# Mutating an antibody Fv against the Tol-pal system-associated acyl-CoA thioesterase

Target, from Pseudomonadota: MATVSLLQAQFSWPIRVYYEDTDSGGVVYHSNYLNFMERARTEWLRSLGYEQTLLKDQLGVLFVVHDLSITYQRPAKFNDELNVECRLNKIGRSSLQFEQVIKRGTETLSKALVGVVCIDAEQFKPVSIPAQMKAKMEKL

Starting Fv: VH: EVQLVESGGGLVQPGGSLRLSCAASGFTISDYYMHWVRQAPGKGLEWVAYIRPDSGSTSYADSVKGRFTISADTSKNTAYLQMNSLRAEDTAVYYCARGKSRLISAMAYWGQGTLVTVSS VL: DIQMTQSPSSLSASVGDRVTITCRASQSIGDDLAWYQQKPGKAPKLLIYSADELQSGVPSRFSGSRSGTDFTLTISSLQPEDFATYYCQQDYWFFYPSTFGQGTKVEIK

Predicted structure:
Amino acid sequence: MATVSLLQAQFSWPIRVYYEDTDSGGVVYHSNYLNFMERARTEWLRSLGYEQTLLKDQLGVLFVVHDLSITYQRPAKFNDELNVECRLNKIGRSSLQFEQVIKRGTETLSKALVGVVCIDAEQFKPVSIPAQMKAKMEKL
Amino acid sequence: EVQLVESGGGLVQPGGSLRLSCAASGFTISDYYMHWVRQAPGKGLEWVAYIRPDSGSTSYADSVKGRFTISADTSKNTAYLQMNSLRAEDTAVYYCARGKSRLISAMAYWGQGTLVTVSS
Amino acid sequence: DIQMTQSPSSLSASVGDRVTITCRASQSIGDDLAWYQQKPGKAPKLLIYSADELQSGVPSRFSGSRSGTDFTLTISSLQPEDFATYYCQQDYWFFYPSTFGQGTKVEIK
């Protein structure tokens, strides 16, 4: 594979839709798309070597969603195999901007722009992203 | 050496259209935010639009939304600004600018600008 | 839209003076604020990004700071080459179009 520099910008996480994710008709409720996207962001961060519990305990920080815009194009259904894509588009002092897409095969079901803020775990106020983390993210 | 060269400016009547080009060299535009910024004669800076060519994500100033379209052709390493329904207040020097890095959109590199005059 | 109110609109100062320029956002923008310098007939030049990060090649006499929604560009000791117009720009998140302040013209006495 000759395109190594772009592969790390296109993280993907598999999710199987279970009944708990759906309404009585087997269609995923719109808020659960956000849960799928949160799982993908969590696994993206883990893939960089950062367990969120250790971030809290050792670095004193948490990441929380501040802004979100989502578009629903086609319904996801019970037993679908989904891929939740996660791409970091922008990094600020305290913020990360993600573009996330949920696909079934090649079919796009939903897209979102997700703003995440690094906060102090004790005071719940915005703080700088730890320098080591920022350096890793900037190398992507 | 990073270079941005704007072209396509000129005189156009109100209601007309014009397409600006920003030819980039020394870097691959798909890796960066690409911006257009304009400056009316004797006036301050006005941000117009950006595109992120790798994803196609765009944003526009309210003053141009619906009339202007930013695009990119990564095979030509060129960004474009299609300007439709031009008005006299669109008269300005139009700058192309590149973000500092893949993830930092602050405009670290600028072209020299191309003049657009909208006049009857 | 997020409005950026820049003050003063112009100022005159002597070489060696400490100069401050203020930019206020109409709502919270975190640290997503950049400062630019523009000399007559030239394209703008980035000075500061992320409110207080100095751009490569910019002299250390330039600094930025933030207090809430108020942002300050400081030139600690004004030099003759600092005659220019200065602009702040917010780049707060993809939900909001970016906007510039009106500009501050700095003249050397």

The site spanned target strands carrying H66, D67, R87–I91, S95–E99 and L113–V117, plus the G92–S94 loop. HC and LC mark the binder's heavy and light chains, each numbered sequentially; unmarked residues are the target's. All structures and binding changes were computed, and none was measured.

## Trial 1

The mutations were HC S to N at position 55, HC L to D at 103 and LC D to R at 32. HC S55 had hydrogen-bonded to E99, HC L103 had packed along L88–I91, and LC D32 had grazed G92 and S95.

Predicted affinity decreased sharply relative to the starting design. No reliable pose emerged. Placing a charge against L88 and I91 was one plausible cause.

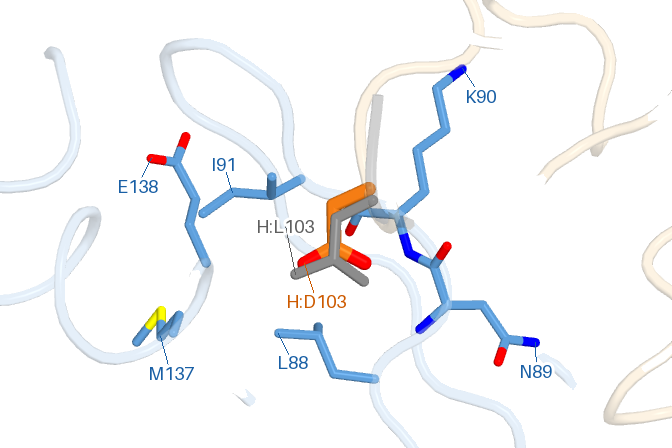
HC L to D at 103, overlaid on the earlier pose near target L88–I91, with the old side chain gray, the new orange and target residues blue. Dashes in these pictures mark polar contacts in a single prediction; only those that persist from model to model count as bonds in the text.

## Trial 2

This trial combined HC R to Q at position 52, LC S to D at 50 and LC D to F at 91. The old residues had hydrogen-bonded to N89, R93 and K90, respectively, with LC D91 also salt-bridging K90.

Modelled binding fell far short of the current lead's. The complex could not be placed confidently, perhaps because several polar contacts were disturbed together.

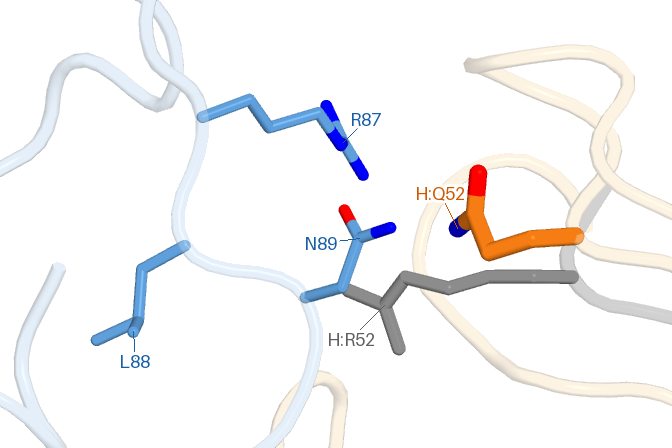
HC R to Q at 52, beside target R87, L88 and N89.

## Trial 3

HC R went to Y at position 52, HC L to R at 103 and LC W to H at 93. They had contacted N89, L88–I91, and Q97 and G115, respectively.

Predicted affinity declined steeply, with no dependable pose. Both charges tried at HC 103 had now fared badly, suggesting a nonpolar preference, though neither was tested alone.

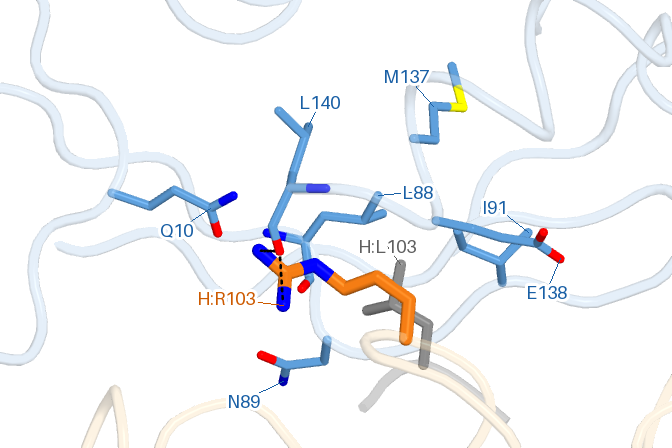
HC L to R at 103, near target L88, N89, I91 and M137.

## Trial 4

The LC mutations were S to A at position 50, Y to P at 92 and F to I at 95. LC S50 had bonded to R93 through its backbone, LC Y92 had brushed H66 and K90, and LC F95 had packed against D67–S69.

Computed affinity stayed about where it was, and the lead was kept. LC A50 retained the backbone bond, and LC P92 formed one to K90. LC I95 only skimmed S69, but LC F94 picked up L68 and S69, possibly compensating.

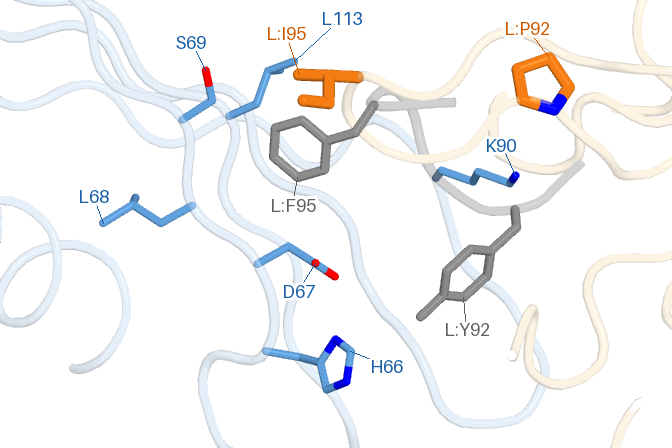
LC F to I at 95 and Y to P at 92, with target H66–S69 and K90.

## Trial 5

HC R became E at position 102, and HC I became F at 104. HC R102 had hydrogen-bonded to the L88 and L140 backbones; HC I104 had lightly touched I91 and E138.

Predicted affinity decreased greatly, and the pose was uncertain. Glutamate cannot donate hydrogen bonds to backbone carbonyls as arginine does, and the phenyl ring may have been too bulky.

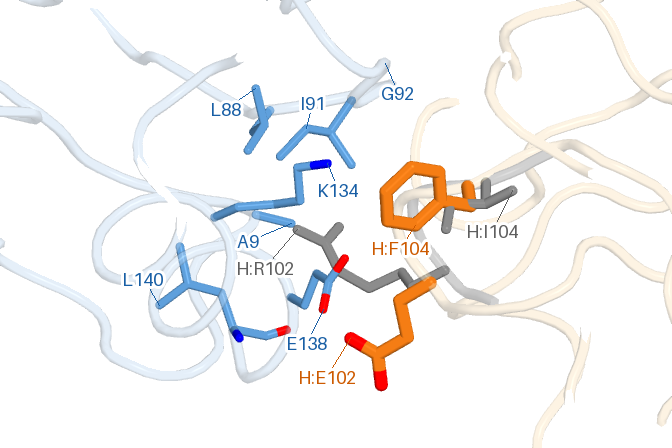
HC R to E at 102 and I to F at 104, near target L88, I91, E138 and L140.

## Trial 6

The LC mutations were G to F at position 30 and D to W at 52. LC G30 had made no lasting contact, while LC D52 had salt-bridged R93.

Modelled binding outperformed the current lead, and this variant replaced it. LC F30 reached H66, V117 and P126, and LC W52 lay against R93. Covering a nonpolar patch and pairing a ring with arginine could each have helped.

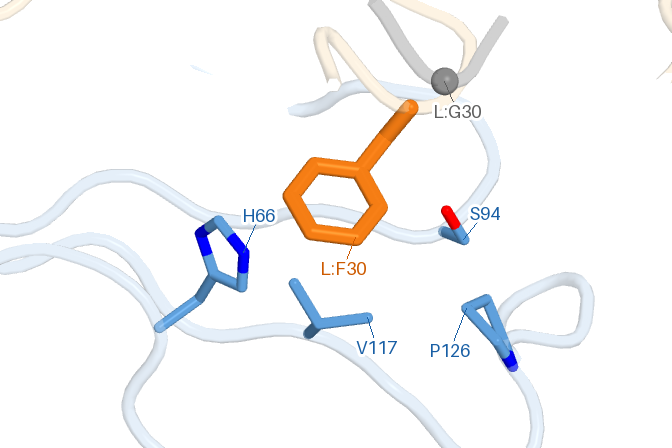
LC G to F at 30, with target H66, S94, V117 and P126.

## Trial 7

HC S went to I at position 30, and LC W to Y at 52. The serine had no persistent contact; the tryptophan had rested on R93.

Predicted affinity held steady, leaving the lead unchanged. HC I30 gained no stable contact, and LC Y52 still packed against R93, so either ring appeared to serve.

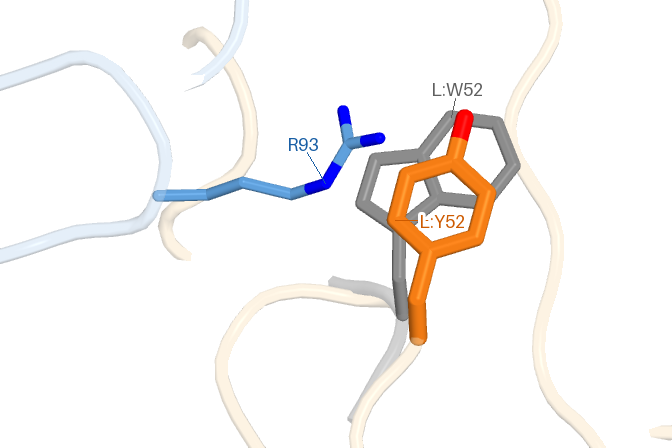
LC W to Y at 52, beside target R93.

## Trial 8

The LC mutations were Y to E at position 92, W to F at 93 and F to W at 95. LC Y92 had hydrogen-bonded to D67, LC W93 had packed against K90 and Q97, and LC F95 against S69.

Computed affinity rose substantially, making this the current lead. LC W95 covered Q97 and L113–G115, LC F93 met H66, and LC E92 bonded to K90 through its backbone. Neighboring LC F94 gained H66, S95 and a backbone bond to Q97. The whole loop seemed to fit the strands better, despite losing the LC D91 salt bridge.

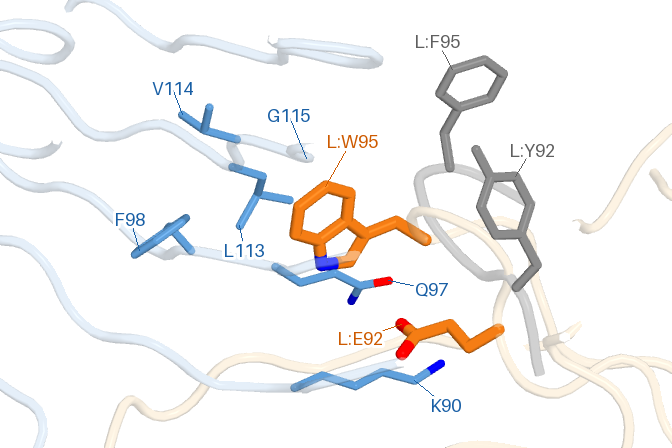
LC F to W at 95 and Y to E at 92, with the old binder overlaid on the new pose near target K90, Q97 and L113–G115.

## Trial 9

This trial combined HC D to E at position 31, HC G to D at 56 and LC W to P at 95. Only the tryptophan had held steady contacts, with Q97 and L113–G115.

Predicted affinity decreased markedly from the current lead. LC P95 packed only against D67, and LC F94 lost H66 and S95. Removing the broad indole surface probably mattered, though HC D56 may have contributed, since nearby HC S57 lost its bond to E99.

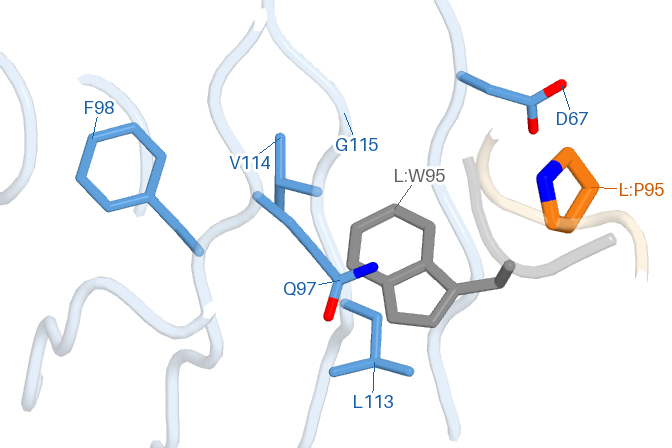
LC W to P at 95, with target D67, Q97 and L113–G115.

## Trial 10

LC S became P at position 50, and LC E became I at 92. The serine had grazed R93, and the glutamate's backbone had bonded to K90.

Modelled binding badly underperformed the current lead, with no trustworthy pose. Proline may have distorted its loop, or isoleucine may have unsettled the arrangement beside K90.

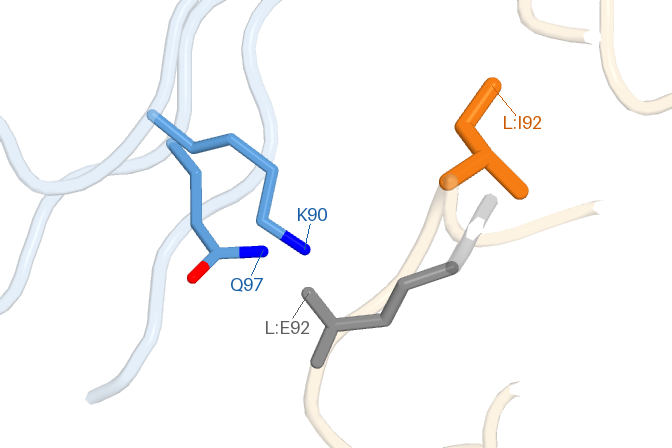
LC E to I at 92, beside target K90 and Q97.

## Trial 11

The mutations were HC D to E at position 31, LC F to L at 30 and LC E to D at 53. HC D31 had lacked stable contacts, LC F30 had packed against H66, V117 and P126, and LC E53 had salt-bridged R93.

Predicted affinity improved, and all three were carried forward. LC L30 kept V117 and P126, LC D53 kept the salt bridge, and HC E31 stayed uninvolved. LC D31 lost its salt bridge to R93. These contacts did not explain the gain.

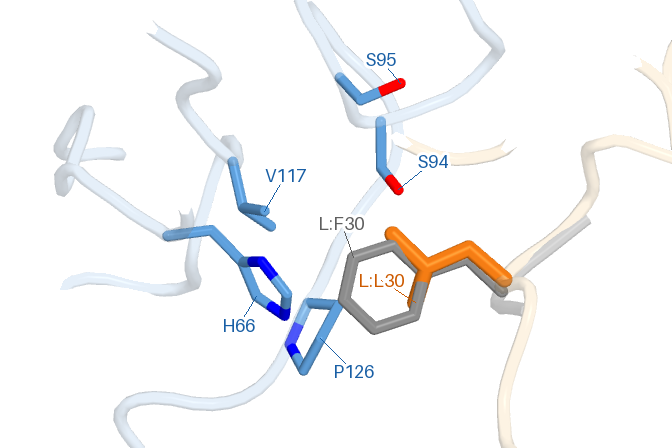
LC F to L at 30, with target H66, V117 and P126.

## Trial 12

The LC mutations were W to D at position 52, D to Q at 91 and F to L at 94. LC W52 had rested on R93, LC D91's backbone had bonded to K90, and LC F94 had spanned H66, D67, S95, Q97, G115 and V117.

Computed affinity fell far below the current lead's. LC D52 salt-bridged R93, and the backbone bonds at LC 91 and 94 survived, but LC L94 packed only against D67. Lost aromatic packing likely outweighed the restored charge pair.

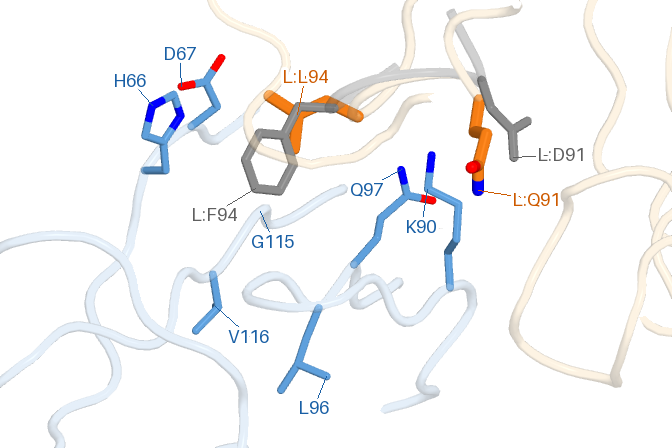
LC F to L at 94 and D to Q at 91, with target H66, D67, K90 and Q97.

## Trial 13

HC S went to T at position 105, LC L to H at 30 and LC D to N at 31. They had, respectively, brushed K90, packed against V117 and P126, and leaned on R93.

Predicted affinity decreased sharply. HC T105 packed against K90, LC H30 traded P126 for H66, and LC N31 added a bond to S94. Those gains apparently did not offset the lost HC hydrogen bonds to E99 and LC E92's lost salt bridge to K90.

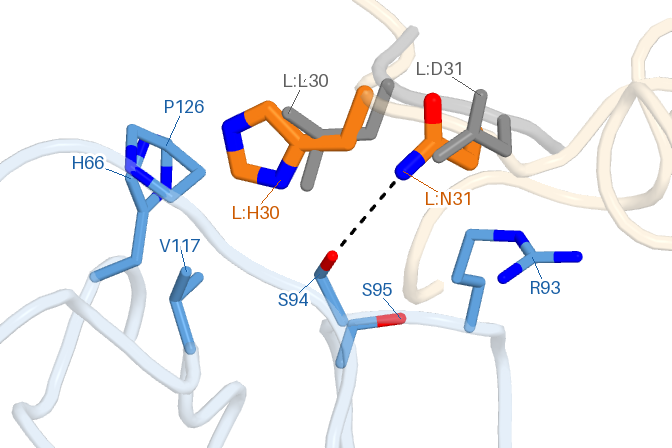
LC L to H at 30 and D to N at 31, with target H66, R93, S94, V117 and P126.

## Trial 14

The LC mutations were D to S at position 32 and S to A at 50. LC D32 had lightly touched K90, G92 and S95; LC S50 had grazed R93.

Modelled binding trailed the current lead by far. LC S32 had no steady contact, LC A50 still grazed R93, and LC E92 and F94 lost contacts with Q97. Because trial 4 had tolerated LC A50, removing the acid near K90 was the likelier cause.

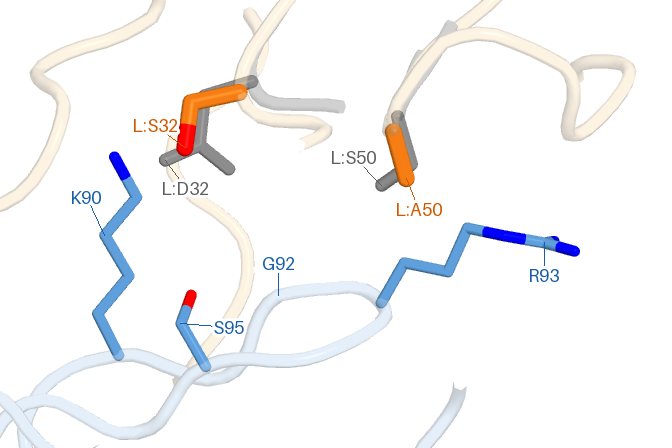
LC D to S at 32 and S to A at 50, with target K90, G92, R93 and S95.

## Final design

The trial 11 variant was best overall, with a confidently modelled interface and far stronger predicted binding than the start. It carried HC E31 and LC L30, W52, D53, E92, F93 and W95.

Final Fv: VH: EVQLVESGGGLVQPGGSLRLSCAASGFTISEYYMHWVRQAPGKGLEWVAYIRPDSGSTSYADSVKGRFTISADTSKNTAYLQMNSLRAEDTAVYYCARGKSRLISAMAYWGQGTLVTVSS VL: DIQMTQSPSSLSASVGDRVTITCRASQSILDDLAWYQQKPGKAPKLLIYSAWDLQSGVPSRFSGSRSGTDFTLTISSLQPEDFATYYCQQDEFFWYPSTFGQGTKVEIK

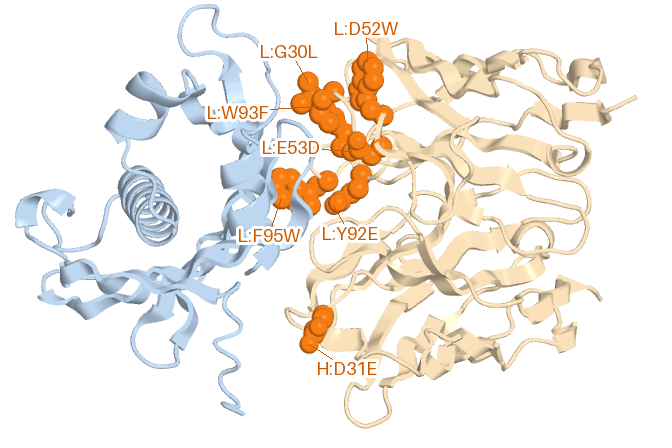
The final complex, with the target pale blue, the binder pale orange and mutated side chains as orange spheres.

## What the target wanted

The predictions favored aromatics at LC 93–95, against H66, Q97 and L113–V117, and a nonpolar LC 30 over V117 and P126. R93 suited a ring at LC 52 and an acid at LC 53, while K90 suited acids at LC 32 and 92.

They also favored keeping HC L103 along L88–I91, HC Y33, R52 and R102 as hydrogen-bond donors to the target backbone, HC D54 opposite R87, and HC S55 and S57 beside E99.

Although mutations were always tested in groups, the predictions argued against charging HC 103, reversing the charge at HC 102, removing the acid at LC 32, or shrinking LC 94 or 95 once that loop had settled onto the strands.